# Side-chain swaps in an antibody Fv against a Streptomyces HORMA domain protein

The site on this bacterial HORMA domain-containing protein from Streptomyces poses a problem of mixed chemistry. Its largely helical surface interleaves aromatic and aliphatic side chains with charges of both signs, so a binder must cover nonpolar patches without stranding the polar groups beside them.

Target sequence: MTGRPWHAEWTFISASGVTTGTVDRARYFDIRAAIFEAADKSLRDPAHGETAKRDEPWKLLVGALYSEAMLSADETGTWHYKSPDGWANVTIRFTP

Starting Fv: VH: EVQLQQSGAEIVRSGASVKLSCAASGFTIDDYLMHWVKQRPEQGLEWIGWIYPRFGDTAYAPKFQGKATMTADTSSNTAYLQLSRLTSEDTAVYFCNGLQHFENDEIFTYWGQGTTLTVSS VL: DVLMTQTPLSLPVSLGDQASISCRSSQSLLGSNGKNLLEWYLQKPGQSPKLLIYKASNRFSGVPDRFSGSGSGTDFTLKISRVEAEDLGVYYCFQVLGYPYTFGGGTKLEIK

Predicted complex (target, then binder):
């Protein structure tokens, strides 16, 4: 009943540190955007503005959020993703 | 009406480069995963890669790494496929595809009509 | 890379026949929540591919219920209960488990 039925939580663990966050949004699209923004931040070298490294872990996350999260939530409306390398831990929940 | 309109047929010399376009109307490409697919004459489909226009990120199938460059211009709502150092193996139809999912479990996916590229010697 | 193998390469039918097309992957297509990330497409002559089935068994919007997908892991099947003329063309399976995404080789459904 909040008008923001989508919830996400994330933890991204890289050599440069740990990025965590949560968000509630009206649309899945906005959740996905928030997760990608956090993932991008986690991959940047925080010193001197270096470009985020977008390699296999990033490509897997993109595929998962376009394929699995939207279409694969369990019967409670919850979806979990843990990247093979331990970098990403994402939970997405839809509560109508 | 939702549409992906691809650029017209091209005849290009071996060794040159070409840039194919895929313009969207009825939706914005910013957060669609935009795919490119190759189909040589009387052959099956090959996935080239995807681009995520909001961030400009790409993923390429290994055989297209160095051959294909995908870009997107969100202000003109258009995705591009550039192919370099063309050979006869690049003669094919090239399709673009946009993929998006919304919160109600609906899938939205749209295909362009394809662009025929002919590489001449 | 995930290899996708389709059989048969050509499937001649009479209108009204049942048709069955197989797709096998070189590794499991089960994603994080146990869903199979396998799609089926139909490409009619001179047209772009059209999505029929996603997640191995879910019909895309507007796809008639004579189309059904089944299977899990590495073995998948597309069935057409009664073939109509509009169903003729080449069928492709496509895995979206991860990079690089790959198509099967195609199965041509054609009149005997």
């Amino acid at each position: 009943m909040t008008g923001r039925p989508w919830h996400a939580e994330w933890t991204f663990i890289s050599a440069s540190g740990v990025t965590t966050g949560t968000v509630d949004r009206a649309r899945y699209f906005d959740i996905r955007a928030a997760i990608f923004e956090a993932a991008d931040k986690s991959l940047r070298d925080p010193a001197h503005g270096e470009t985020a490294k977008r390699d296999e872990p990033w490509k897997l996350l993109v595929g998962a959020l376009y394929s699995e999260a939207m279409l694969s939530a369990d019967e409670t409306g919850t979806w979990h993703y843990k990247s093979p390398d331990g970098w990403a831990n994402v939970t997405i929940r839809f509560t109508p | 009406e939702v549409q992906l309109q691809q650029s017209g047929a091209e005849i290009v010399r071996s060794g040159a480069s070409v840039k194919l376009s895929c313009a969207a109307s009825g939706f914005t490409i910013d957060d669609y995963l935009m795919h490119w697919v190759k189909q040589r004459p009387e052959q099956g489909l090959e996935w080239i890669g995807w681009i995520y226009p909001r961030f400009g990120d790409t993923a390429y199938a290994p055989k297209f790494q160095g051959k294909a460059t995908m870009t997107a211009d969100t202000s003109s709502n258009t995705a591009y496929l550039q192919l370099s150092r063309l050979t006869s193996e690049d003669t094919a139809v090239y399709f673009c595809n946009g993929l998006q999912h919304f919160e109600n479990d609906e899938i939205f996916t749209y295909w362009g009509q394809g662009t025929t590229l002919t590489v001449s010697s | 890379d995930v290899l996708m193998t389709q059989t048969p390469l050509s499937l001649p039918v009479s209108l009204g026949d049942q048709a069955s097309i197989s797709c096998r992957s070189s590794q499991s297509l089960l994603g994080s929540n146990g869903k199979n990330l396998l799609e089926w497409y139909l490409q009619k002559p001179g047209q772009s591919p059209k999505l029929l089935i996603y997640k191995a068994s879910n019909r895309f919007s507007g796809v008639p219920d004579r189309f059904s997908g089944s299977g899990s892991g590495t073995d998948f099947t597309l069935k057409i209960s009664r073939v109509e003329a509009e169903d003729l063309g080449v069928y492709y399976c496509f895995q979206v488990l991860g990079y690089p995404y790959t198509f099967g080789g195609g199965t041509k459904l054609e009149i005997k």

All structures and outcomes here are computed by a structural model, plausible but untested by experiment. HC and LC mark the antibody's heavy and light chains, each numbered sequentially; residues without a prefix belong to the target. Each variant is built on and compared with the incumbent, the best design so far.

## 1. HC His101Gln

This CDR-H3 swap is predicted to improve binding. The histidine hydrogen-bonds to the Tyr66 backbone and lies against Tyr66 and Met70. Glutamine keeps Met70 and bonds to Arg32 instead, plausibly because its flexible amide is a good acceptor for arginine. Elsewhere, HC Tyr32 meets Phe29 and the HC Thr58 backbone bonds to Lys59. The variant becomes the incumbent.

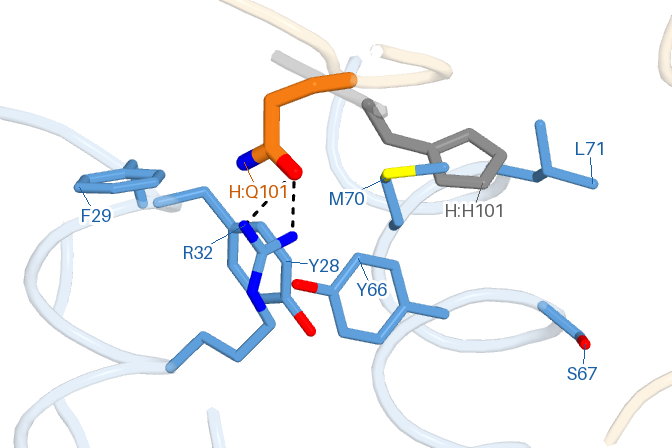
HC His101Gln near Arg32, Tyr66 and Met70, with the old side chain gray, the new one orange and target residues blue. In every panel, a dashed line is a polar contact in that particular model; a bond that most other predictions lack is treated as absent in the text.

## 2. LC Val96Ile

In CDR-L3, LC Val96Ile is predicted to be neutral. Both residues touch Ser67 and hydrogen-bond to it through their backbone, so the added carbon appears to contribute nothing new. Valine stays.

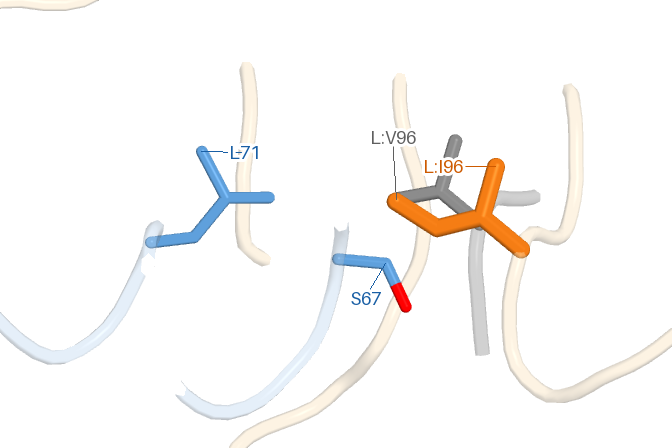
LC Val96Ile beside Ser67 and Leu71.

## 3. LC Asn33Pro

With this CDR-L1 swap, the Fv is less likely to bind, by the model. Asparagine only grazes Ser72 and proline sits more firmly against it, but neighboring LC Ser32 loses a hydrogen bond to Glu68. Proline's constrained backbone may distort the loop that presents the serine. The swap is dropped.

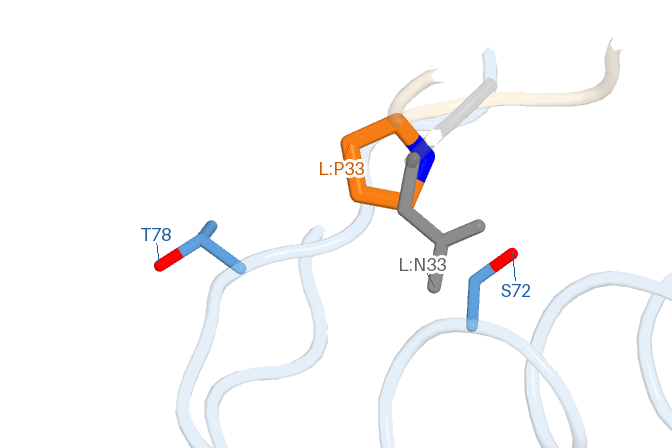
LC Asn33Pro with Ser72 and Thr78.

## 4. HC Tyr32Ile and HC Thr58Leu

These swaps, in CDR-H1 and CDR-H2 respectively, are together predicted to be strongly deleterious. In the incumbent, the tyrosine rests on Phe29 and the threonine backbone bonds to Lys59. The model cannot place the variant reliably, so there are no new contacts to read, and neither swap can be singled out. Both are discarded.

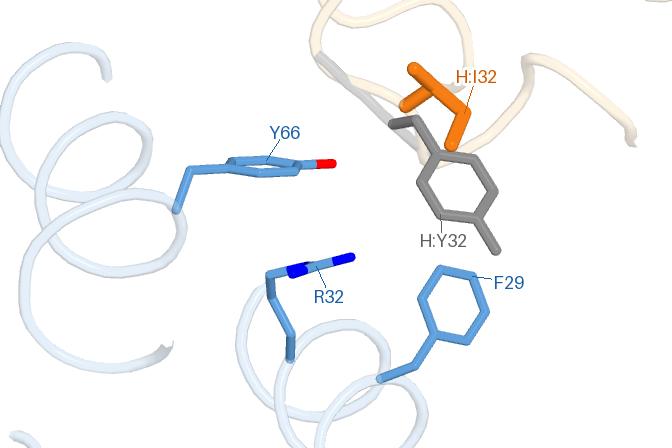
HC Tyr32Ile with Phe29, Arg32 and Tyr66.

## 5. LC Tyr99Gln

This CDR-L3 variant is predicted to bind worse. Tyrosine lies along Lys59 and hydrogen-bonds to Glu56, whereas glutamine offers only a bond to the Lys59 backbone. An amide probably cannot replace the ring's cover of the lysine's hydrocarbon stem. HC Phe102 also leaves Met70, although HC Ile107 gains Leu71. Tyrosine is retained.

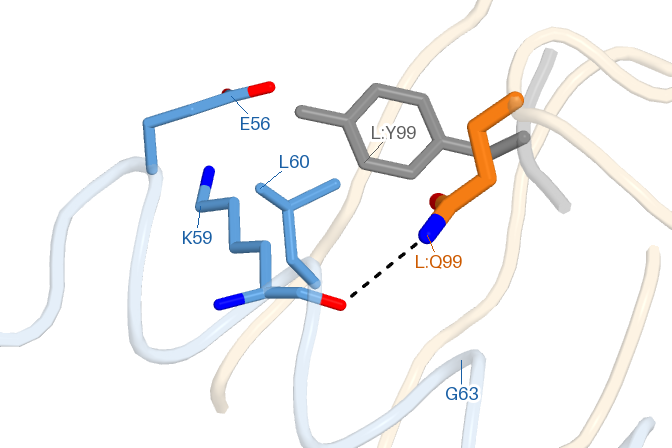
LC Tyr99Gln among Glu56, Lys59, Leu60 and Gly63.

## 6. LC Tyr99Lys

Lysine at the same position is predicted to impair binding severely. No dependable complex emerges to compare with tyrosine's contacts to Glu56 and Lys59. Like glutamine, lysine lacks the ring, and it may also be repelled by Lys59 despite the nearby glutamate. The incumbent stands.

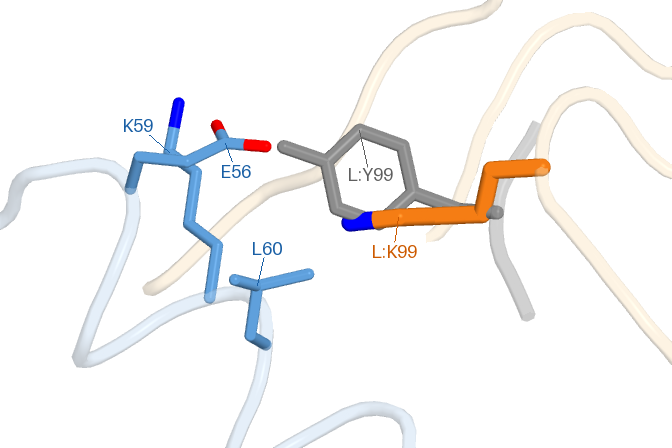
LC Tyr99Lys near Glu56, Lys59 and Leu60.

## 7. LC Leu37Arg

By the model, this CDR-L1 variant is far less likely to bind. Leucine nestles against Glu68 and Leu71. Arginine could in principle pair with the glutamate, but the variant finds no convincing placement, perhaps because a long, charged side chain does not fit the space. Leucine stays.

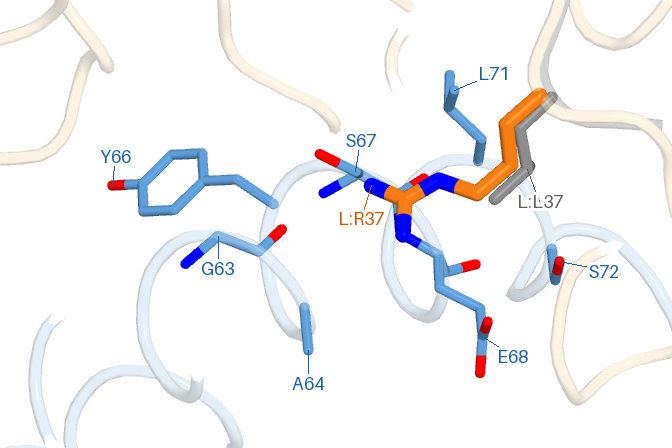
LC Leu37Arg laid onto the earlier design's pose, near Ser67, Glu68 and Leu71.

## 8. HC Gln100Glu and LC Tyr54Lys

Combining these CDR-H3 and framework swaps is predicted to impair binding. HC Gln100 brushes Met70, and the glutamate brushes Phe29 and Tyr66; LC Tyr54 skims Asp74, and the lysine skims Leu71. Such faint contacts explain little, though both new charges lie near hydrophobic residues without an evident partner. Neither swap is kept.

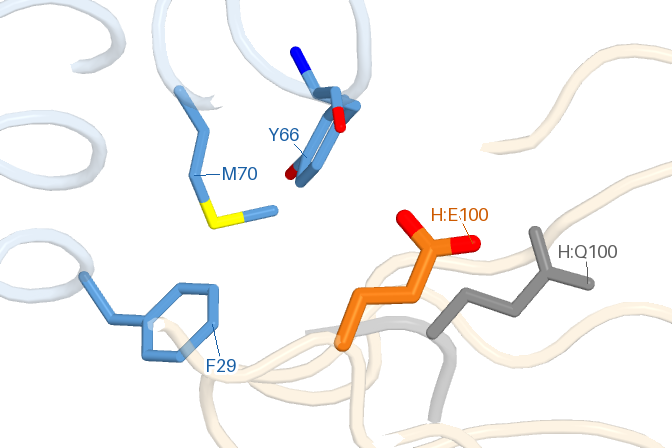
HC Gln100Glu with Phe29, Tyr66 and Met70.

## 9. HC Phe55Tyr and HC Glu103Asp

This pair, in CDR-H2 and CDR-H3, is predicted to be beneficial. HC Tyr55 keeps the phenylalanine's contacts with Asp40, Arg54 and Trp58, including the backbone bond to Arg54, but leaves Phe36. The shorter HC Asp103 gives up a salt bridge to Arg27 and finds no stable partner, while HC Tyr52 gains Tyr66.

A hydroxyl may suit the charged rim around Asp40, but the contacts do not clearly explain the gain, and neither swap can be credited alone. Both enter the incumbent.

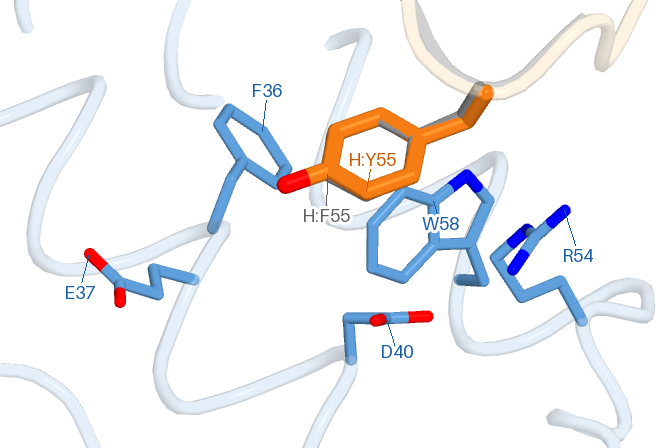
HC Phe55Tyr beside Phe36, Asp40, Arg54 and Trp58.

## 10. LC Asn33Asp

This CDR-L1 variant is predicted to bind about as well as the incumbent. Aspartate keeps the asparagine's contact with Trp79, loses its bond to the Thr78 backbone and brings a like charge near Glu68. The Fv shifts: CDR-H3 gains hydrogen bonds to Arg32 and Tyr28, while aromatic contacts with Trp6, Phe29 and Trp58 lapse. Gains and losses may cancel, and asparagine stays.

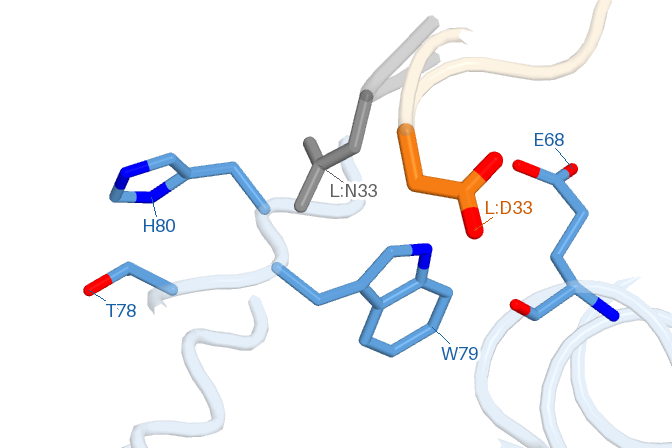
LC Asn33Asp with Glu68, Thr78 and Trp79.

## 11. HC Tyr32Gly

Removing this CDR-H1 side chain is predicted to be highly deleterious. Tyrosine's contact with Phe29 gives way to a faint touch on Tyr66. Contacts with Trp6, Asp40 and Trp58 also disappear elsewhere, despite new ones with Tyr28 and Met70. Since the Phe29 contact also lapses in variant 10 without a net penalty, the ring may matter more as a support for the antibody's loops. It is retained.

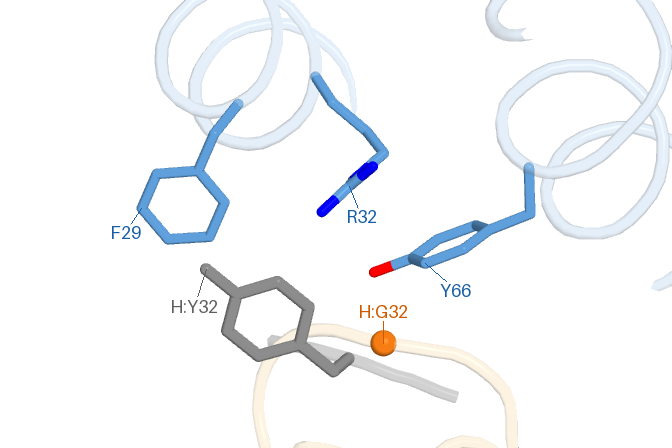
HC Tyr32Gly near Phe29, Arg32 and Tyr66.

## 12. HC Phe102Asn

The Fv is predicted to bind worse with this CDR-H3 swap. Phenylalanine spans Trp6, Met70 and Asp74, whereas asparagine scarcely reaches Tyr28. The antibody repositions, bringing HC Gln100 to Phe29 and Arg32 but costing CDR-H2 contacts with Tyr66 and Arg54. A small amide seems a poor substitute on this mostly nonpolar patch, and the swap is set aside.

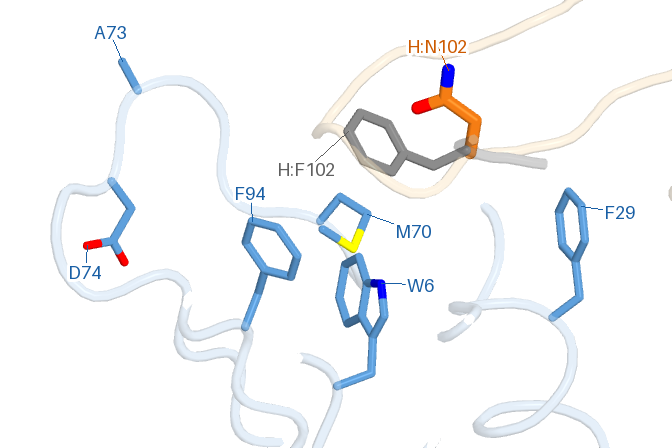
HC Phe102Asn with Trp6, Phe29, Met70 and Asp74.

## 13. HC Tyr55Phe and HC Phe102Arg

Together, this CDR-H2 reversion and CDR-H3 swap are predicted to be deleterious. HC Phe55 regains Phe36 but loses the backbone bond to Arg54. HC Arg102 holds Met70 while releasing Trp6 and Asp74, and HC Tyr52 leaves Trp58. The result agrees with a preference for a ring at HC 102, although the reversion may contribute. The incumbent is unchanged.

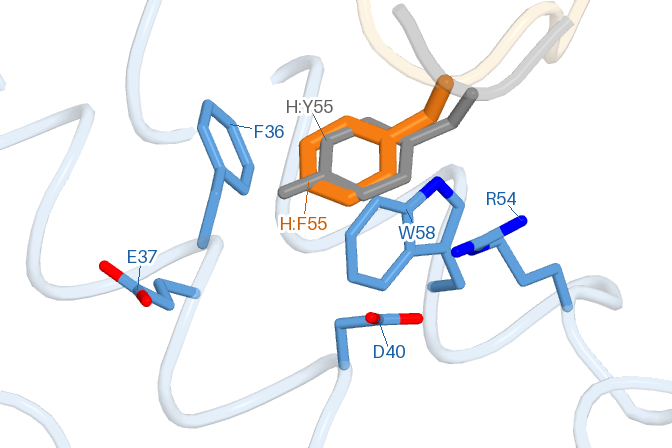
HC Tyr55Phe beside Phe36, Asp40, Arg54 and Trp58.

## 14. LC Tyr101Pro

This CDR-L3 swap leaves the Fv much less likely to bind, by the model. Tyrosine makes only marginal contact with Gly63 and Ser67, yet the proline variant has no trustworthy bound arrangement. Direct contacts do not account for this; disruption of the loop or of HC–LC pairing might. Tyrosine stays.

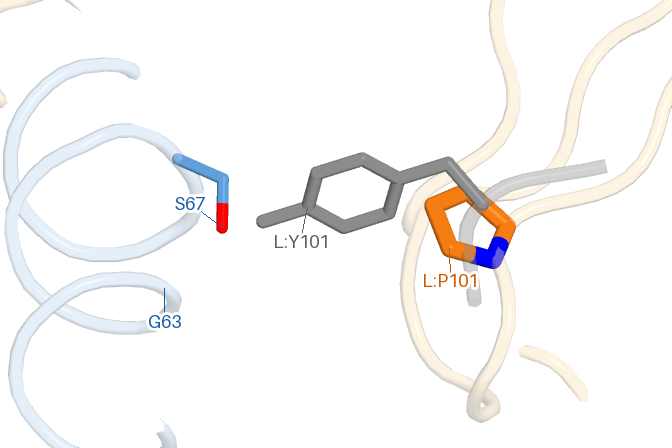
LC Tyr101Pro laid onto the earlier design's pose, with Gly63 and Ser67.

## 15. HC Asp57Lys

Reversing this CDR-H2 charge is predicted to improve binding. Aspartate touches Trp58 and forms a salt bridge with Arg54; lysine keeps only Trp58, whose ring suits a long, cationic side chain. The Fv shifts, with HC Tyr55 leaving Arg54 and HC Tyr32 leaving Phe29. In exchange, HC Ala59 meets Lys59, and the backbones of HC Gln101 and HC Phe102 bond to Arg32 and the Phe29 backbone, respectively. The benefit may come from this reseating as much as from the lysine itself. The swap is carried forward.

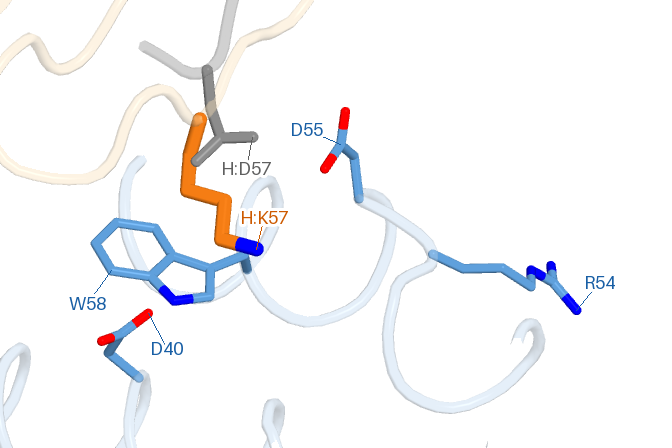
HC Asp57Lys with Asp40, Arg54, Asp55 and Trp58.

## The resulting design and what the target wants

Variant 15 is the best design overall, carrying HC Phe55Tyr, Asp57Lys, Glu103Asp and His101Gln with an unchanged LC. It is predicted to bind far better than the starting Fv, and its interface is modelled with confidence.

Final Fv: VH: EVQLQQSGAEIVRSGASVKLSCAASGFTIDDYLMHWVKQRPEQGLEWIGWIYPRYGKTAYAPKFQGKATMTADTSSNTAYLQLSRLTSEDTAVYFCNGLQQFDNDEIFTYWGQGTTLTVSS VL: DVLMTQTPLSLPVSLGDQASISCRSSQSLLGSNGKNLLEWYLQKPGQSPKLLIYKASNRFSGVPDRFSGSGSGTDFTLKISRVEAEDLGVYYCFQVLGYPYTFGGGTKLEIK

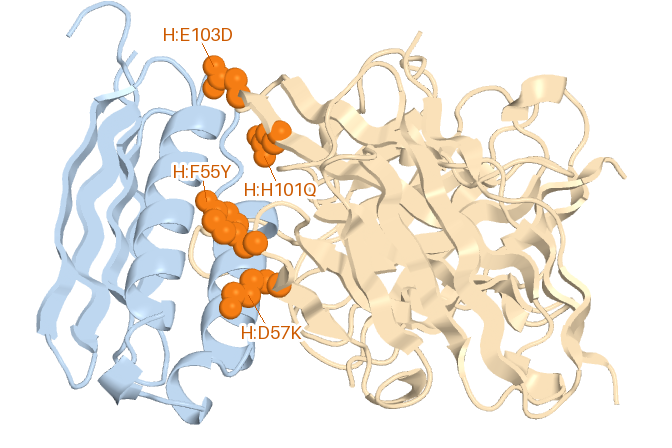
The whole final complex, with the target pale blue, the binder pale orange and side chains that differ from the start as orange spheres.

The predictions favor nonpolar cover of the helical patch formed by Phe36, Trp58, Val62 and Tyr66, supplied by HC Leu33, Trp50, Tyr52 and Tyr55, with lysine at HC 57 against Trp58. In CDR-H3, they favor glutamines at HC 100 and 101 near Arg32 and a ring at HC 102, which ends up on Phe29. On the light chain, the favored design has LC Tyr99 along Lys59, a compact hydrophobic residue at LC 37, and hydrogen bonds from LC Ser32 to Glu68 and from the LC Val96 backbone to Ser67.

The model disfavors proline at LC 33 or 101, positive charge at LC 37 or 99, and loss of the ring at HC 32, HC 102 or LC 99. Even tyrosines with little direct contact appear worth keeping, whereas the salt bridges to Arg27 and Arg54 appear dispensable.